Design review of a nanobody against Lachancea prefoldin subunit 4

The target was prefoldin subunit 4 from Lachancea: MDLLPEGKKNTVQVLYEDQQKINEFSKLIMRKDAINQELAHYKQEKGYLDDVSLEIELIDEDEQIQYRIGEAFVFMKQSEVVEQLEKDAEALDQKIEELEDADSEISSRTSELKTVLYAKFGDNINLER

The starting nanobody, numbered sequentially like the target, was: EVQLVESGGGTVQPGGSLRLSCEVSGTFSSIKFMGWDRQAPGKQRELVATILNDGGTDYADSVKGRFAISRDKDKNTVYLEMNNLKPEDTAVYYCDVFGRDEDDDILVLSWGQGTQVTVSS

Folding the sequences together gives this model.
Amino acid sequence: MDLLPEGKKNTVQVLYEDQQKINEFSKLIMRKDAINQELAHYKQEKGYLDDVSLEIELIDEDEQIQYRIGEAFVFMKQSEVVEQLEKDAEALDQKIEELEDADSEISSRTSELKTVLYAKFGDNINLER
Amino acid sequence: EVQLVESGGGTVQPGGSLRLSCEVSGTFSSIKFMGWDRQAPGKQRELVATILNDGGTDYADSVKGRFAISRDKDKNTVYLEMNNLKPEDTAVYYCDVFGRDEDDDILVLSWGQGTQVTVSS
């Protein structure tokens, strides 16, 4: 017995649990894309901060520097600016590390989902972007 | 098994505020992130907000400055504070968690049934 006309040749039954895996994959890809956008942003900020740190290191430690905090500029000693830059760099590195870990874990899970879904559905499903 | 229950939805006027809550039951050996997404009728699901385990947050451009995500680690609860609501915010809001089950050591994304938010005059 042949299946229905072309475009209705899905001979593999889609169970609730299959639909949940497809939904999980879609949601994870959406989150992975957002994480990669944030990673690009933070890595760019880290590069800028590293460049500024190198320039500030050339200034005498007792010299006053006009430094931006939020929307305001304040005068701070070079040594205080260096300390603030170190704290900011550490915070950025921590954010980058957390995002990279999340991205790696998402990649692992989406690979598992691809393997399971392609094994069951073959050509009847497309999980590529 | 992990279950998530969203609450706090409702109908508000444009410019109004709501606070969504999501209670997560079950045990995790680790949580990578928690967050909110939403789906309006006839539209694709879209990301709203994410909170990482270290407290870092991220938002969709459409909600930045209006929404705030937060987490109570003691209660295993995540919140979405929504301010200055607009008609385009009307959707079902879903809470999700990406975490490793303590018993199975399997990393899985889980989500709840959603809570309706309607913004209309």
């Amino acid at each position: 017995m042949d299946l229905l006309p072309e475009g209705k040749k899905n001979t593999v039954q889609v169970l609730y649990e299959d639909q949940q895996k497809i939904n999980e994959f879609s949601k994870l890809i959406m989150r992975k894309d957002a994480i990669n956008q944030e990673l690009a942003h933070y890595k760019q900020e880290k590069g800028y901060l590293d460049d500024v740190s190198l320039e500030i290191e050339l200034i005498d430690e007792d010299e006053q520097i006009q430094y931006r905090i939020g929307e305001a500029f304040v005068f701070m000693k070079q040594s205080e600016v260096v300390e603030q830059l170190e704290k900011d760099a550490e915070a950025l590195d921590q954010k980058i590390e957390e995002l990279e870990d999340a991205d790696s874990e998402i990649s692992s899970r989406t690979s598992e989902l691809k393997t399971v879904l392609y094994a069951k559905f073959g050509d009847n499903i497309n999980l590529e972007r | 098994e992990v279950q998530l229950v969203e609450s706090g939805g409702g109908t508000v006027q444009p410019g109004g505020s709501l606070r969504l809550s999501c209670e997560v039951s079950g045990t995790f050996s680790s949580i990578k992130f928690m967050g909110w997404d939403r789906q309006a009728p006839g539209k694709q699901r879209e990301l709203v907000a994410t909170i990482l385990n270290d407290g870092g947050t991220d938002y969709a451009d459409s909600v930045k400055g209006r929404f705030a995500i937060s987490r109570d680690k003691d209660k295993n609860t995540v919140y979405l504070e929504m301010n200055n609501l607009k008609p385009e915010d009307t959707a079902v809001y879903y809470c999700d968690v990406f975490g490793r089950d303590e018993d199975d050591d399997i990393l899985v994304l889980s989500w709840g049934q959603g809570t309706q938010v309607t913004v209309s005059s």

All structures and binding effects here are computed predictions and may be mistaken.

The first mutant combined Lys32→Arg in CDR1 with Phe98→Arg in CDR3, and was predicted to bind far more weakly than the starting design, which served as the baseline. Lys32 had formed salt bridges with target Asp101 and Glu105, while Phe98 had rested against target Leu28, Glu105, Ile106 and Arg109. The mutant had no reliable docked structure. A positive charge in a partly hydrophobic site beside target Arg109 was a plausible problem, but the two changes could not be separated.

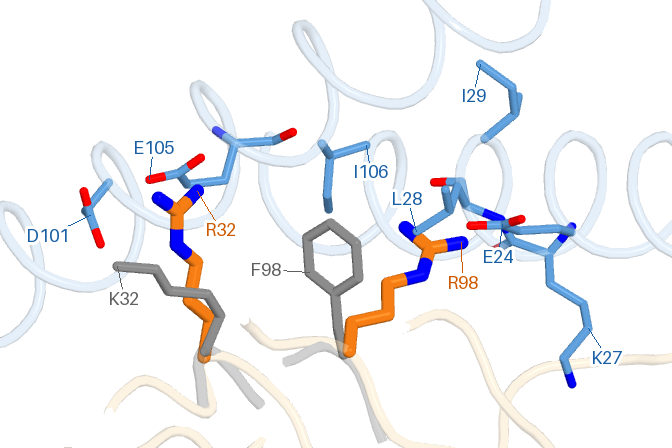
Phe98→Arg and Lys32→Arg laid onto the earlier pose near target Leu28, Asp101, Glu105 and Ile106, with old side chains gray, new ones orange and target residues blue. Dashes in these pictures mark polar contacts in a single prediction; the discussion ignores those that don't recur across predictions.

With Asp54→Asn in CDR2 and Phe98→Asn, the nanobody performed far worse than the baseline in the predictions. Asp54 had made a backbone hydrogen bond with target Glu98, despite their like charges. Neutralizing it might have eased that repulsion, but the mutant also replaced a buried-looking aromatic ring with a small amide. No dependable pose emerged, and the effect of Asn54 alone remained unknown.

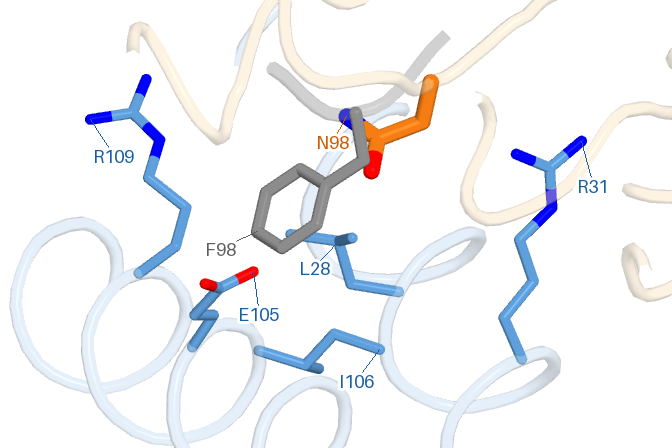
Phe98→Asn with target Leu28, Arg31, Glu105, Ile106 and Arg109.

Lys32→Phe, made alone, was modelled to bind much more loosely. The complex could not be placed with confidence. Phenylalanine cannot pair with target Asp101 and Glu105 as lysine had, which suggested that this acidic patch needed a charged partner.

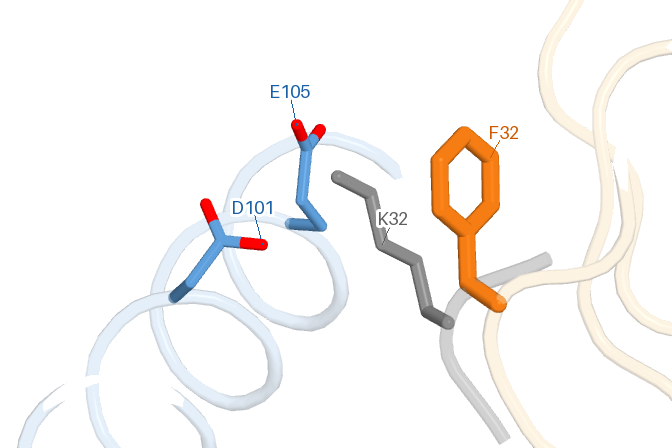
Lys32→Phe laid onto the earlier pose beside target Asp101 and Glu105.

Leu107→Gly in CDR3 was computed to be beneficial and became the baseline. Leucine had lain against target Glu105 and made a backbone hydrogen bond with target Arg109, whereas glycine made one with Glu105. The neighboring binder Ile106 gained contact with target Ser108, Arg109 and Glu112, though binder Trp36 lost a backbone hydrogen bond with target Arg31. Glycine's flexibility probably let the loop settle differently along the helix.

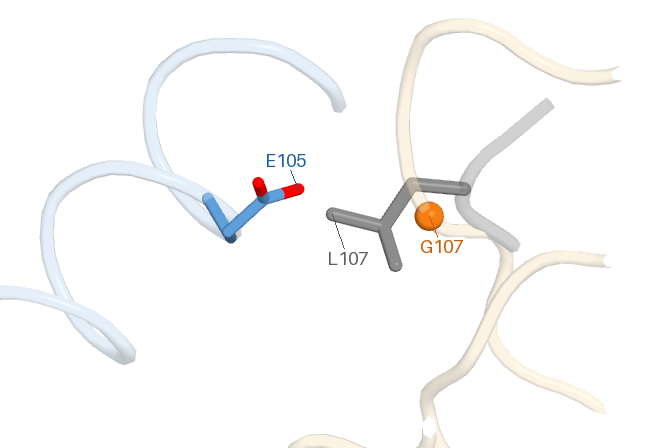
Leu107→Gly beside target Glu105.

The predicted verdict on Leu52→Asn in CDR2, together with binder Ile106→Leu, was sharply reduced binding. Leu52 had touched target Glu98 and Leu99, and binder Ile106 had held its newly acquired contacts. No convincing pose remained. Either the loss of hydrophobic surface at 52 or the altered branching at 106 could have been responsible.

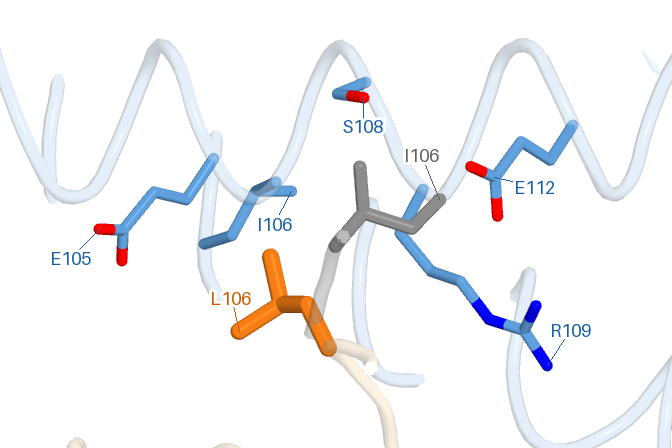
Binder Ile106→Leu with target Glu105, Ile106, Ser108, Arg109 and Glu112.

Gly35→Ala in CDR1 appeared to leave the expected affinity much lower. Glycine had only grazed target Arg31, and the mutant gave no trustworthy complex. That arginine also paired with binder Asp96 and Thr50, so even a methyl group may have crowded its site.

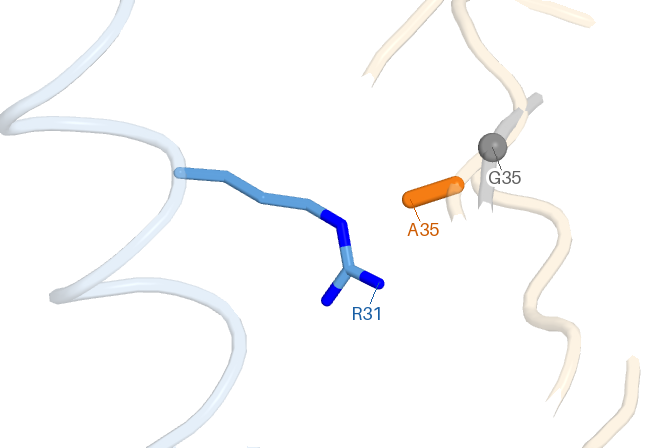
Gly35→Ala beside target Arg31.

The Leu52→Gln form fell far below the baseline in predicted binding. Leucine's contacts with target Glu98 and Leu99 gave way to an uncertain pose. As a single change, it showed that position 52 mattered by itself, and suggested that a polar amide was a poor partner for Leu99.

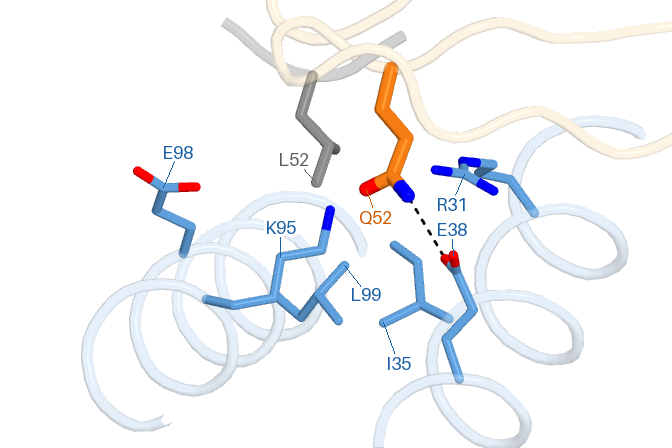
Leu52→Gln with target Arg31, Ile35, Glu38, Lys95, Glu98 and Leu99.

For Leu109→Phe in CDR3, the prediction was a much looser hold on the target. Both residues made a backbone hydrogen bond with target Glu24 and sat against Glu24, Lys27 and Leu28, so the contacts did not explain the loss.

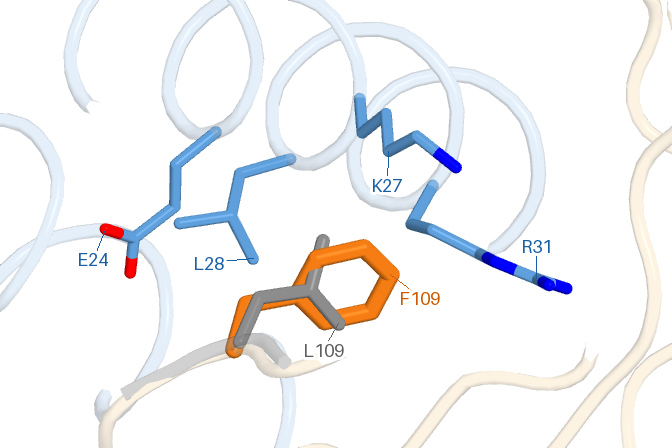
Leu109→Phe with target Glu24, Lys27, Leu28 and Arg31.

Pairing Thr50→Ile in CDR2 with Phe98→Trp was computed to be strongly detrimental, and the docking became unreliable. Isoleucine lacked the hydroxyl with which Thr50 could hydrogen-bond to target Arg31, and tryptophan may have been too large for the space by target Leu28 and Ile106. Neither explanation was tested alone.

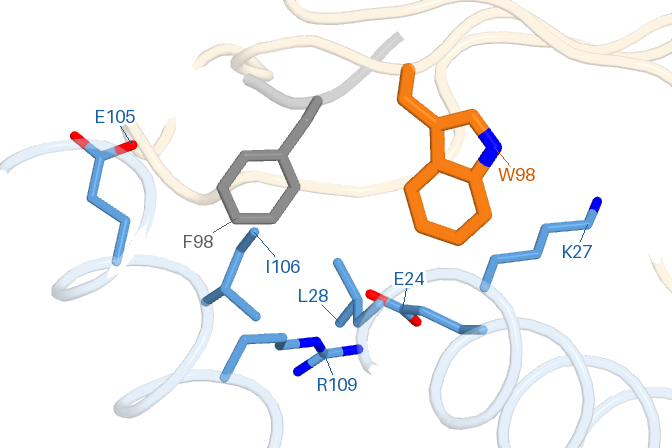
Phe98→Trp with target Glu24, Lys27, Leu28, Glu105, Ile106 and Arg109.

The verdict on Leu52→Tyr was improved predicted binding, and it was carried forward. Tyrosine met the same target residues as leucine, Glu98 and Leu99, so no new partner accounted for the gain. Its ring may have covered them more fully, preserving the nonpolar surface that asparagine and glutamine lacked.

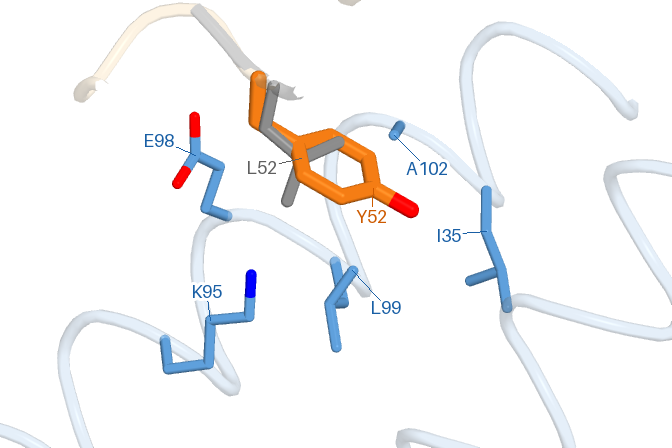
Leu52→Tyr with target Ile35, Lys95, Glu98, Leu99 and Ala102.

Thr57→Ser in CDR2 with binder Ile106→Met seemed to leave predicted affinity about where it was, and neither was kept. Serine gave up threonine's faint contact with target Lys95, while methionine retained the packing against target Ser108, Arg109 and Glu112. Binder Gly107 lost its hydrogen bond with target Glu105, with no evident net cost.

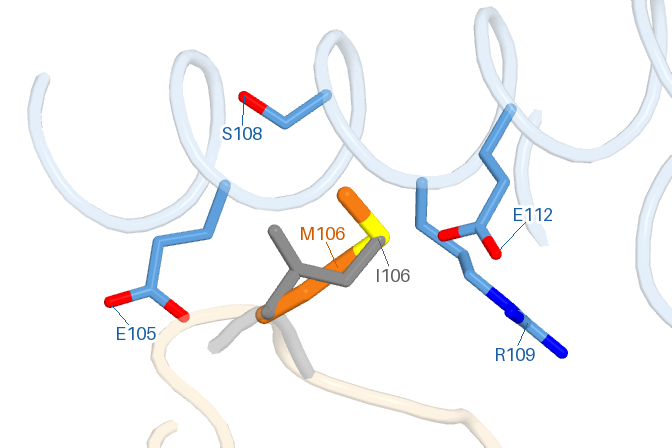
Binder Ile106→Met with target Glu105, Ser108, Arg109 and Glu112.

The mutant carrying Gly56→Gln in CDR2 and Asp105→Gly in CDR3 outperformed the baseline in the predictions and replaced it. Gly56 had scarcely reached target Lys95, but glutamine hydrogen-bonded to its backbone and lay against both Lys95 and Leu99. Binder position 105 had no stable target contact before or after. Meanwhile, binder Tyr52 lost contact with target Glu98, and Gly107 lost its hydrogen bond. The glutamine offered the more visible explanation, although Gly105 could have contributed through loop shape or charge.

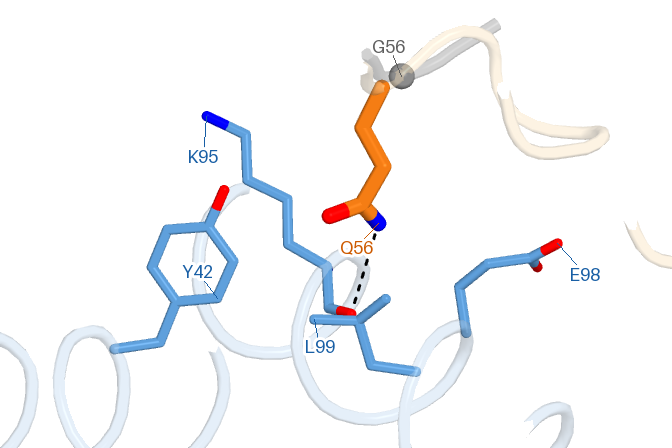
Gly56→Gln with target Tyr42, Lys95, Glu98 and Leu99.

With Val108→Asp in CDR3, the nanobody was expected to bind about as tightly as the baseline, which stayed in place. Aspartate leaned on target Arg109 as valine had, without forming a salt bridge. Binder Lys32 gained a salt bridge with target Glu98 and packing against Asp101, while binder Ile106 lost contact with target Glu112.

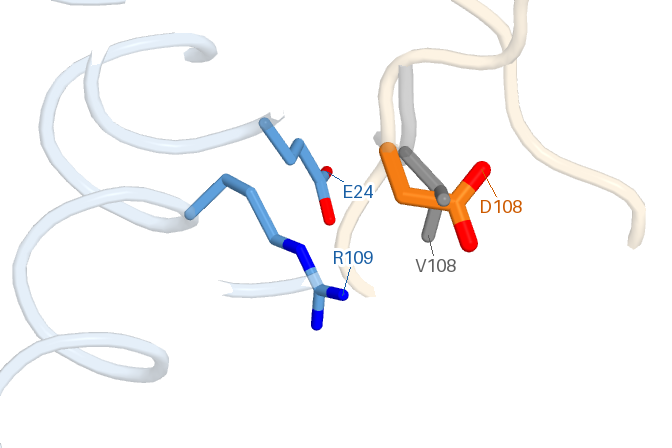
Val108→Asp with target Glu24 and Arg109.

Ser30→Arg in CDR1 was computed to be inconsequential and was set aside. Serine had made no lasting contact, and arginine merely brushed target Glu105. Binder Lys32 shifted its packing from Glu105 to Asp101, and binder Ile106 again let go of target Glu112. The added charge apparently found no firm partner.

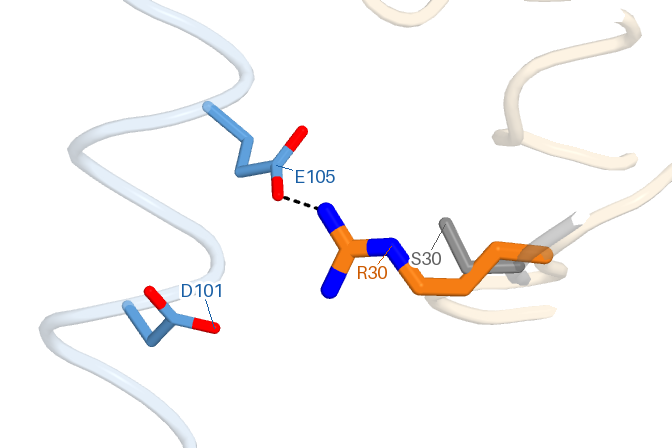
Ser30→Arg near target Asp101 and Glu105.

The verdict on Ser30→Arg combined with Val108→Asp was essentially unchanged predicted binding, so the baseline stood. Arg30 made no persistent contact, Asp108 stayed against target Arg109, and binder Lys32 gained the same contacts as with Asp108 alone. Two neutral changes did not add up to a benefit.

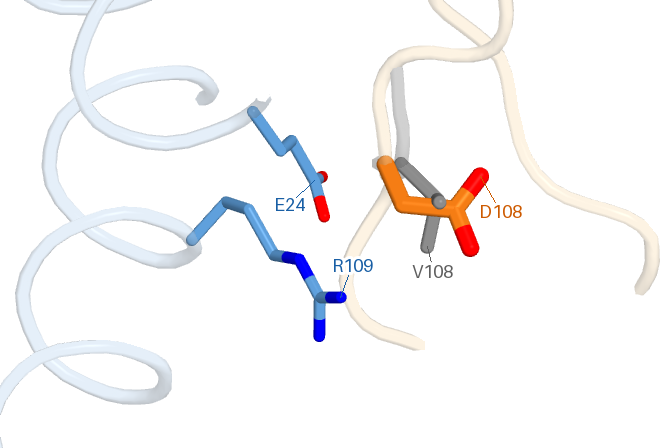
Val108→Asp in the double mutant, with target Glu24 and Arg109.

The best design carried Leu52→Tyr, Gly56→Gln, Asp105→Gly and Leu107→Gly. It had a confidently modelled interface and was predicted to bind far better than the start.

Its sequence was: EVQLVESGGGTVQPGGSLRLSCEVSGTFSSIKFMGWDRQAPGKQRELVATIYNDGQTDYADSVKGRFAISRDKDKNTVYLEMNNLKPEDTAVYYCDVFGRDEDDGIGVLSWGQGTQVTVSS

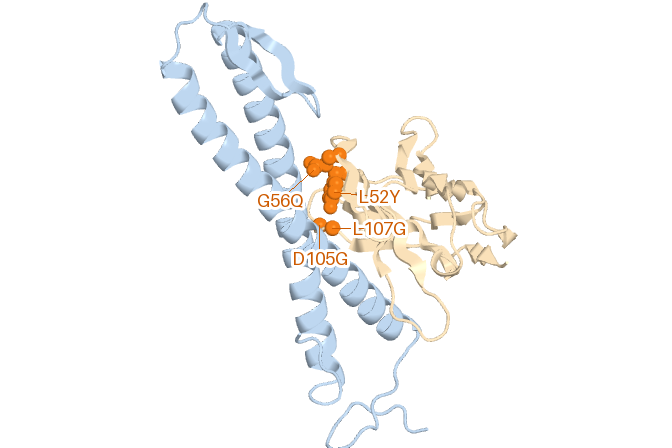
The final complex, with the target pale blue, the binder pale orange and side chains that differ from the start as orange spheres.

Overall, the predictions favored a binder that matched the charges on the target's helices and covered the hydrophobic residues between them. Binder Asp37 and Asp96 paired with target Lys27, Asp96 and Thr50 held target Arg31, and binder Lys32 and Arg100 met target Asp101 and Glu105. Binder Phe33 and Phe98 covered target Ile106, with Phe98 and Leu109 against target Leu28. Framework Leu47 and Trp111 extended the interface along the target from Gln20 to Arg31.

In CDR2, the predictions preferred an aromatic ring at 52, which finally rested on target Ile35, Leu99 and Ala102, alongside Gln56 reaching the backbone of target Lys95. In CDR3, they preferred glycine at 107, with a hydrophobic residue at 106 against target Ser108, Arg109 and Glu112. They disfavored phenylalanine at 32 or 109, alanine at 35 and a polar amide at 52. Every mutant that replaced Phe98 also fared badly, though each carried a second change. Added charges at 30 and 108 brought no predicted gain.